# Binding the exposed strand edge of SMT3

An exposed β-strand edge offers backbone hydrogen bonds to almost any strand that can line up with it. The chemical problem is to suit the side chains around it as well, and on SMT3, the yeast SUMO protein, these mix aromatic and aliphatic groups with a border of lysines and arginines.

Target sequence: MSDENTPKPENKSDTHINLKVSDGTSEVFFKIKRSTPLKRLMDAFCKRQGKDSSSLRFLFDGHRVNPEDTPEDLDMEESDVIEAHREQVGGYIEFSCASGC

Starting binder sequence: PPPPSLRATIMFASRIIERHPGSAAEIRAAIIREMRRRGIRPERYLIHVEVDEKSGAKMLAFANQ

Predicted starting complex, target first:
Amino acid sequence: MSDENTPKPENKSDTHINLKVSDGTSEVFFKIKRSTPLKRLMDAFCKRQGKDSSSLRFLFDGHRVNPEDTPEDLDMEESDVIEAHREQVGGYIEFSCASGC
Amino acid sequence: PPPPSLRATIMFASRIIERHPGSAAEIRAAIIREMRRRGIRPERYLIHVEVDEKSGAKMLAFANQ
Repeated sequence: MSDENTPKPENKSDTHINLKVSDGTSEVFFKIKRSTPLKRLMDAFCKRQGKDSSSLRFLFDGHRVNPEDTPEDLDMEESDVIEAHREQVGGYIEFSCASGC
Repeated sequence: PPPPSLRATIMFASRIIERHPGSAAEIRAAIIREMRRRGIRPERYLIHVEVDEKSGAKMLAFANQ
């Protein structure tokens, strides 16, 4: 603790961050650069699930994650968790069921 | 948190990704090679590497299978 660098350069020597994505059944660990669009993470997770990238939405800290966002943009920290949820659509099977009940 | 073999894999894979100047396939092969050297069975895991050719940005996706 003898270091006088009070302003902490927040990841100059560590340009990658570990994130976890969970959909309630599976967990995938991602290591990506903080400057990398989360689109790559989202696409890779959807590919693992065998689903189209438009069929899932991703939430971080209660906010929807957009494909153009980066961990830098969202101020993510090491070991943060992203939640994957089914994208809700109007006029699909779920809408028909909800209106008929 | 990941098990010890997953944690160890993430640690050395991060070093490989940061230092390896090759394509995604070459980086993935290097990670698999190092896993085998350490006695970790790579076929038991999802290992996915992407490299953006314009920016050089790299991504590793890793999961227990």

In this 65-residue minibinder, L60 and F62 of the second strand paired through their backbones with target K31 and F29. The binder's first helix lay over those same target residues, while its first strand faced R40 and R48 on the target's helix. Nothing here was measured: all structures and binding outcomes are computational predictions.

## The paired strand and the helix beside it

Variant A63N, assessed against the target, gave a large predicted loss in affinity relative to the start. The alanine, late in the second strand, had rested against target V28. The asparagine variant could not be placed reliably, so its contacts are unknown, though a larger, polar group may fit poorly against that valine. The starting design remained the current lead.

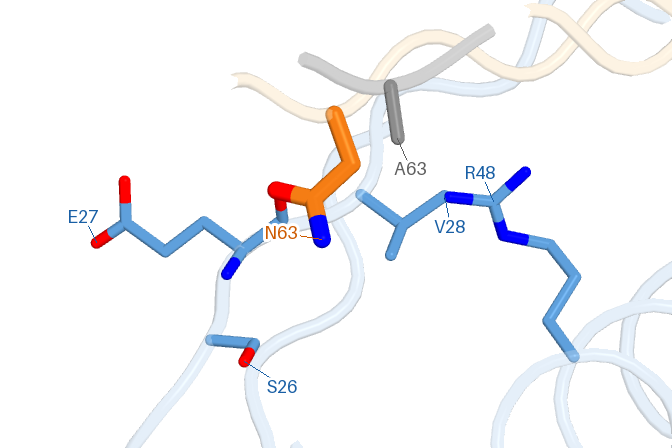
A63N near target S26, E27, V28 and R48, with the old side chain in gray, the new one in orange and target residues in blue. Each close-up shows one of several predicted models, with close polar atoms joined by dashes; a bond that most other predictions lack is treated as absent in the text.

With I10F in place, the binder was predicted to outbind the current lead by a wide margin. Isoleucine at this helix position had reached only target F29, whereas phenylalanine spread across N18, F29, F30 and K31. The broad ring plausibly covered this surface better in that background, and the design became the current lead.

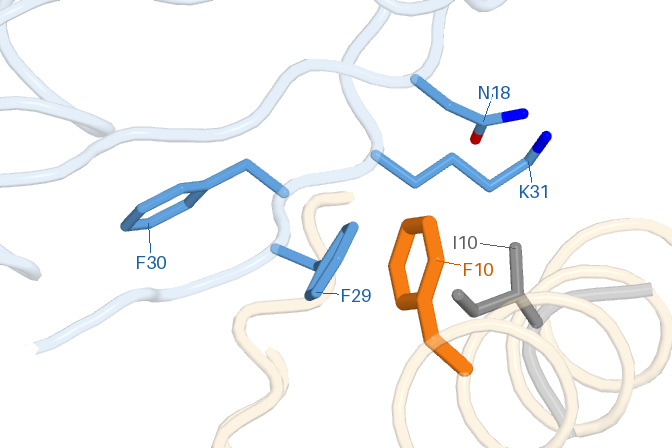
I10F beside target N18, F29, F30 and K31.

Should the binder carry M59I, the prediction ran, its affinity would fall. Methionine on the second strand had touched target F30, I32 and R40; isoleucine kept I32 and R40 but lost F30. A shorter, β-branched side chain probably could not reach as far between the target's strand and helix. Methionine stayed.

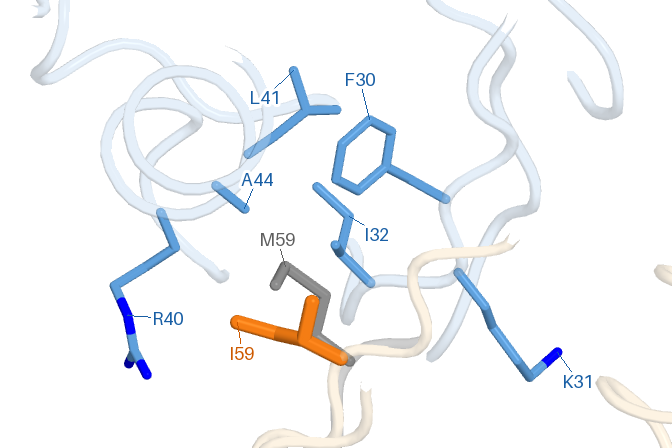
M59I among target F30, I32, R40, L41 and A44.

For P1G with E18D, the computed call was much better binding. Neither residue at the binder's N terminus made a lasting target contact. On the helix, aspartate kept the glutamate's salt bridge to target K31 without lying against it, and binder S14 exchanged its packing on K31 for hydrogen bonds to target N18 and K31. The shorter acid may have let this polar cluster rearrange, but neither substitution was tested alone. Both were carried forward.

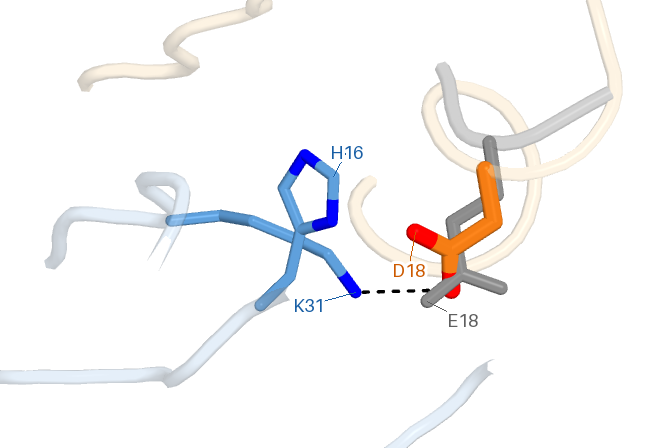
E18D with target H16 and K31.

For S14A, binding was expected to hold. The helix lost the hydroxyl that had bonded to target N18 and K31, while alanine sat against K31 and had a backbone hydrogen bond to it. Exposed hydrogen bonds compete with water, which may be why these were worth little. The current lead kept its serine.

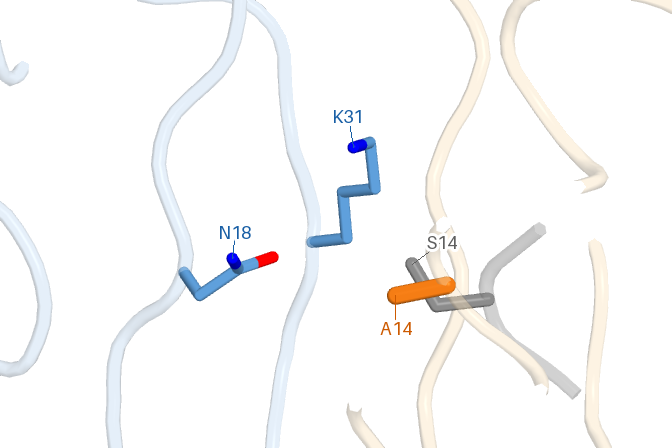
S14A next to target N18 and K31.

If L46Y and A61V were made together, modelled binding was likely to be better. The partners did not change: position 46 on the first strand still met target R48, and position 61 on the second still met target F30. Valine may have filled more space, or tyrosine offered the arginine a flatter face, but their shares could not be separated. This design became the current lead.

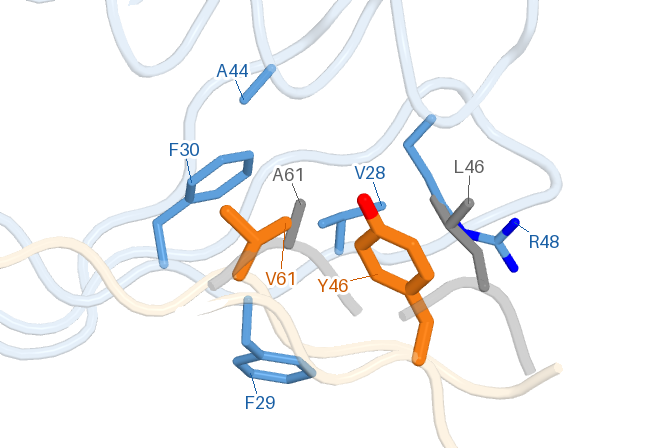
L46Y and A61V with target V28, F29, F30, A44 and R48.

## The helix face over target F29 and K31

The variant combining R7E and F10L showed a large computed loss in affinity. Binder R7 had lain against target F29 and hydrogen-bonded to S79; glutamate held no lasting contact. Leucine kept only F29 of the phenylalanine's partners, and binder M11 and S14 both let go of target N18. New contacts elsewhere, including a backbone hydrogen bond from binder A57 to target R40, evidently did not compensate. The pair was dropped.

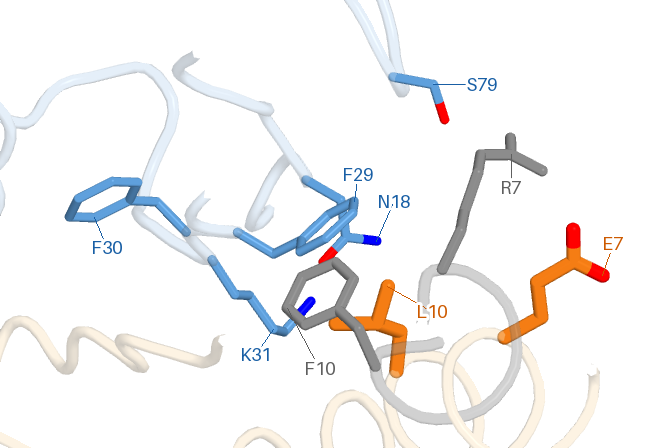
R7E and F10L facing target N18, F29, F30, K31 and S79.

With R7F and L60W in place, the binder was predicted to fall far short of the current lead. Phenylalanine at position 7 engaged neither target F29 nor S79. Tryptophan preserved the strand pairing with target K31 and added side-chain contact there, while binder M11 lost target N18 and binder S14 lost its backbone bond to K31. Either the disengaged helix position or the bulky indole could have been responsible, and neither was kept.

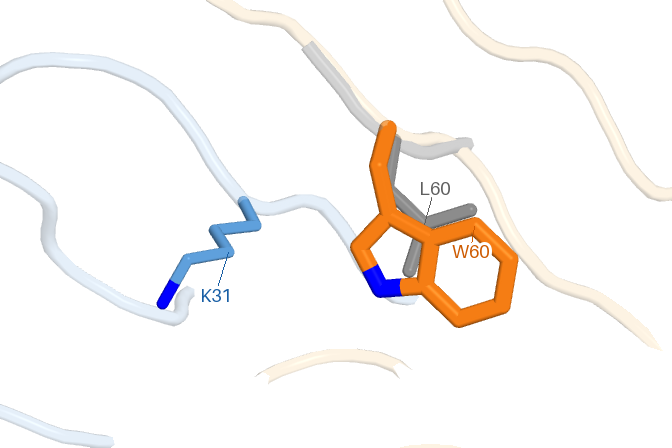
L60W beside target K31.

Should the binder carry L6F, its affinity was expected to fall. Both side chains touched target F29, but with the ring present, neighbouring helix contacts disappeared: binder R7 with target S79, binder F10 with target K31, and binder M11 with target N18. The extra bulk may have nudged the helix out of position. Leucine was retained.

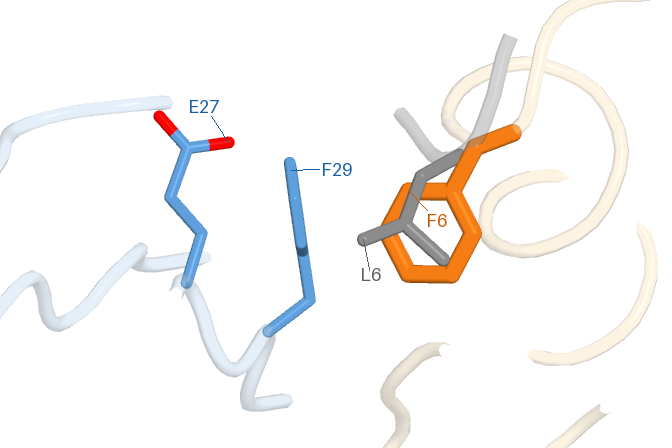
L6F near target E27 and F29.

For R7K with L60F, the computed call was no real difference. Lysine still lay along target F29, though without the bond to S79, and phenylalanine leaned on target K31 with the strand pairing intact. Binder M11 lost target N18, and binder S14 traded side-chain hydrogen bonds for packing. Those polar contacts seemed dispensable here, and the current lead stood.

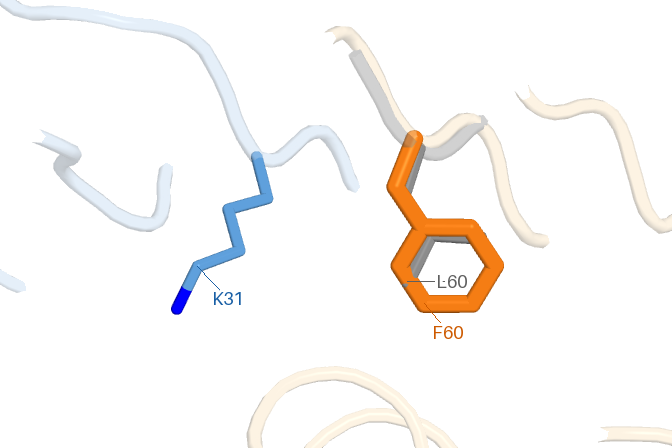
L60F alongside target K31.

For I17V with A57G, predicted binding held. The smaller valine on the helix still reached target K31. At the start of the second strand, alanine had rested on target K33, whereas glycine only grazed H16 and K33; binder S14 also lost its backbone bond to K31. The trimming appeared to cost little, but was not carried forward.

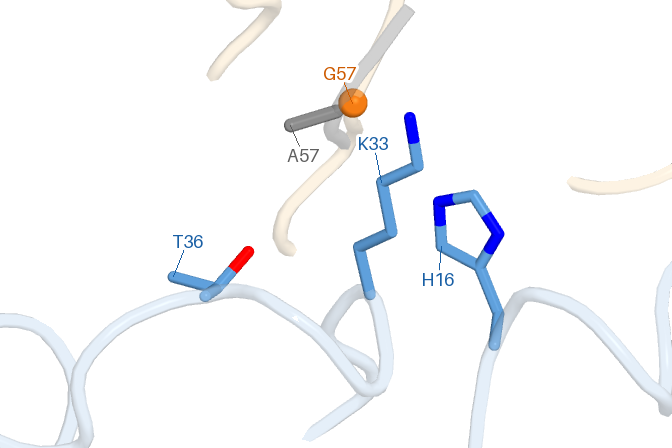
A57G near target H16, K33 and T36.

If F10A was made, modelled binding was likely to be comparable to the current lead's. Alanine kept target F29 but gave up N18, F30 and K31, and binder R7 lost its bond to target S79. The contacts do not explain this tolerance, given the earlier gain from I10F. Substitutions adopted since then may have reduced reliance on the ring, but that was untested. F10 stayed.

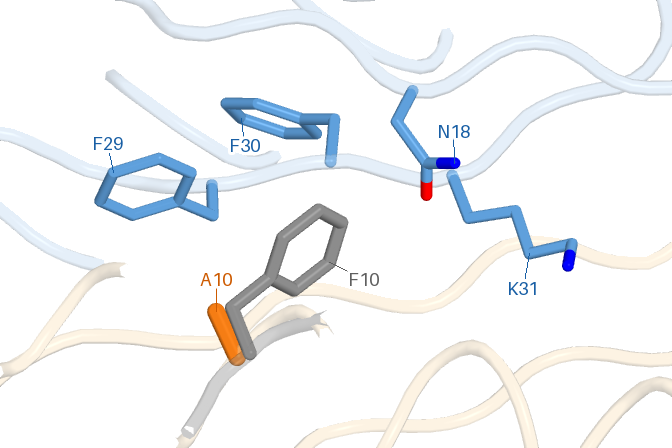
F10A opposite target N18, F29, F30 and K31.

## The strands, their loop and the polar rim

Variant S55Q showed essentially no change in predicted affinity. In the loop between the binder's strands, serine and glutamine each made a backbone hydrogen bond with target K33, an interaction that probably depends little on the side chain. The current lead was unchanged.

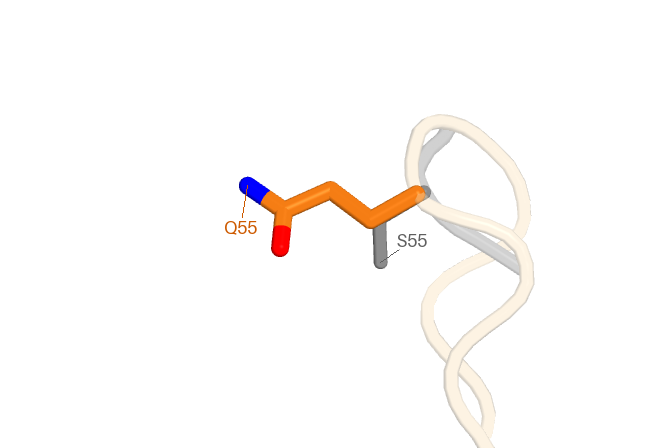
S55Q in the binder's loop, with no target residue near enough to be drawn.

With E50D in place, the binder appeared in the prediction to match the current lead. Either acid on the first strand formed a salt bridge with target R40, whose long, flexible side chain could presumably accommodate the shorter partner. Glutamate was kept.

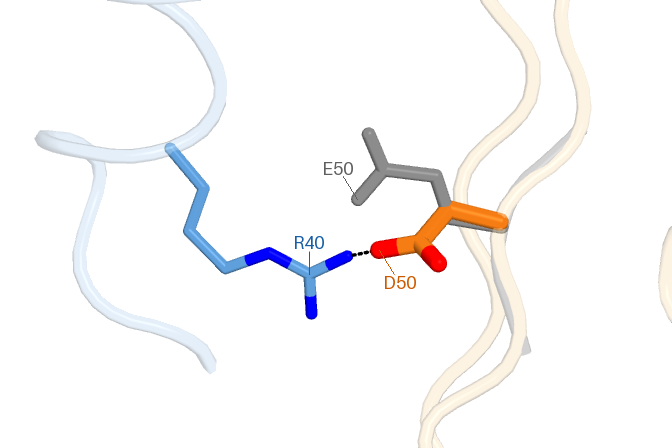
E50D facing target R40.

Should the binder carry L60F alone, its affinity was expected to hold steady. The backbone pairing with target K31 persisted and the ring added contact with that lysine, while backbone hydrogen bonds from binder S14 to target K31 and binder S55 to target K33 were lost. The added surface brought no apparent net benefit, and leucine remained.

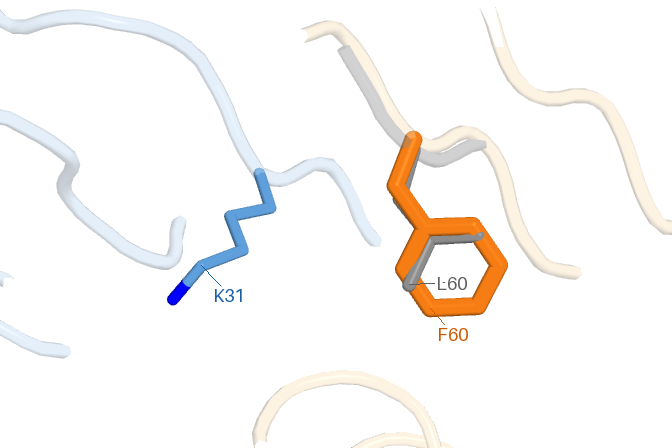
L60F next to target K31.

For A57K with A63I, the computed call was much worse binding. Lysine extended from target K33 to S35 and T36, and isoleucine from target V28 to E27 and R48, but binder N64 lost its backbone hydrogen bond to R48. Crowding at position 63 would fit the A63N result too, although a new positive charge beside target K33 could also have hurt. Both alanines stayed.

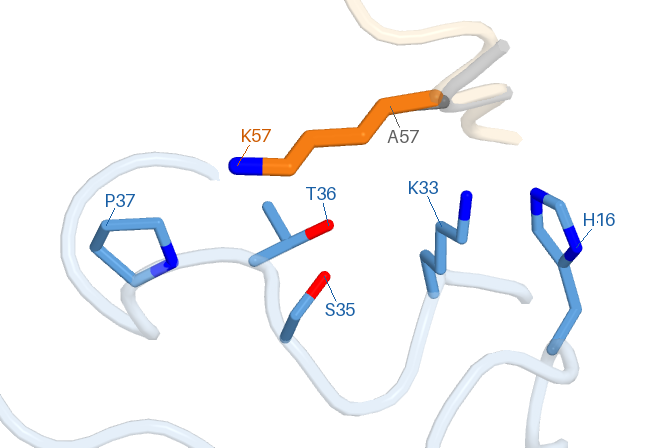
A57K among target H16, K33, S35, T36 and P37.

For R7Y, binding was expected to hold. Tyrosine reproduced both of the arginine's contacts from the helix, lying on target F29 and hydrogen-bonding to S79. A positive charge therefore seemed unnecessary at this position, although the current lead kept arginine.

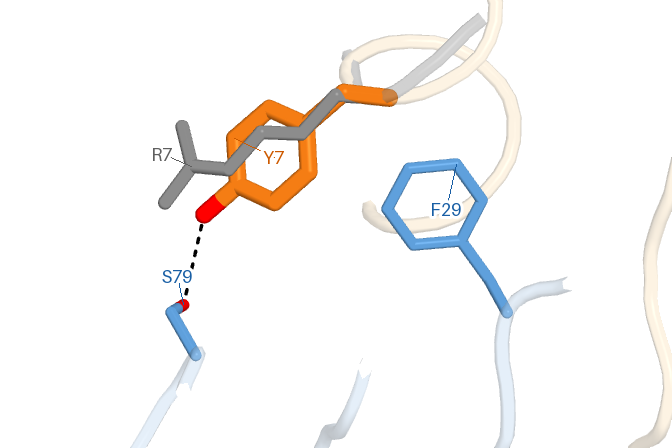
R7Y with target F29 and S79.

If Y46D and K58H were made, predicted binding was likely to be comparable. Aspartate replaced the tyrosine's packing against target R48 with a salt bridge. Histidine on the second strand kept the backbone bond to target H16 and also touched K12, while binder D18 gained contacts with target K12 and S13. These changes may have offset one another or each mattered little, and neither substitution was adopted.

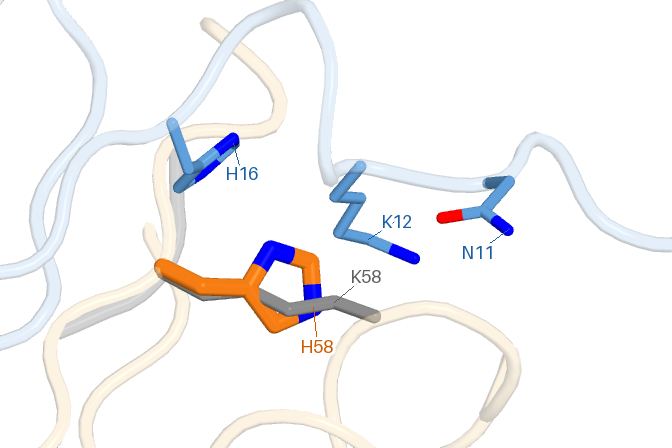
K58H near target N11, K12 and H16.

## The interface as a whole

The best design overall carried P1G, I10F, E18D, L46Y and A61V. It was predicted to bind far better than the start, with a confidently modelled interface.

Its sequence: GPPPSLRATFMFASRIIDRHPGSAAEIRAAIIREMRRRGIRPERYYIHVEVDEKSGAKMLVFANQ

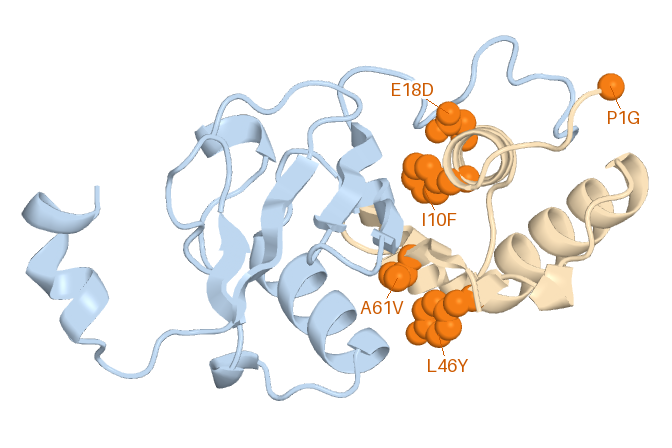
The whole final complex, with the target in pale blue, the binder in pale orange and side chains that differ from the start as orange spheres.

The predictions favored a binder strand paired with target F29 and K31 through the backbones of positions 62 and 60, with nonpolar side chains of suitable size alongside. These were a flexible methionine at 59, valine at 61 over target F30 (supported only together with Y46), and a small alanine at 63 against target V28. Facing the target's helix, either acid served at binder position 50 opposite R40, and position 46 could meet R48 through packing or a salt bridge.

On the binder's helix, the predictions favored leucine at 6 and a residue at 7 that stayed on target F29, as arginine, lysine and tyrosine did. Phenylalanine at 10 far outranked isoleucine, yet alanine later matched it, so the ring cannot be called essential. Aspartate at 18, bridging to target K31, belonged to a strongly favored pair, while the hydroxyl at 14 was optional.

The substitutions to avoid on their own evidence were A63N, M59I and L6F. R7E with F10L, R7F with L60W, and A57K with A63I were strongly disfavored as pairs. Touching more of the target did not reliably improve predicted binding, and added bulk was often accompanied by the loss of a neighbour's contacts.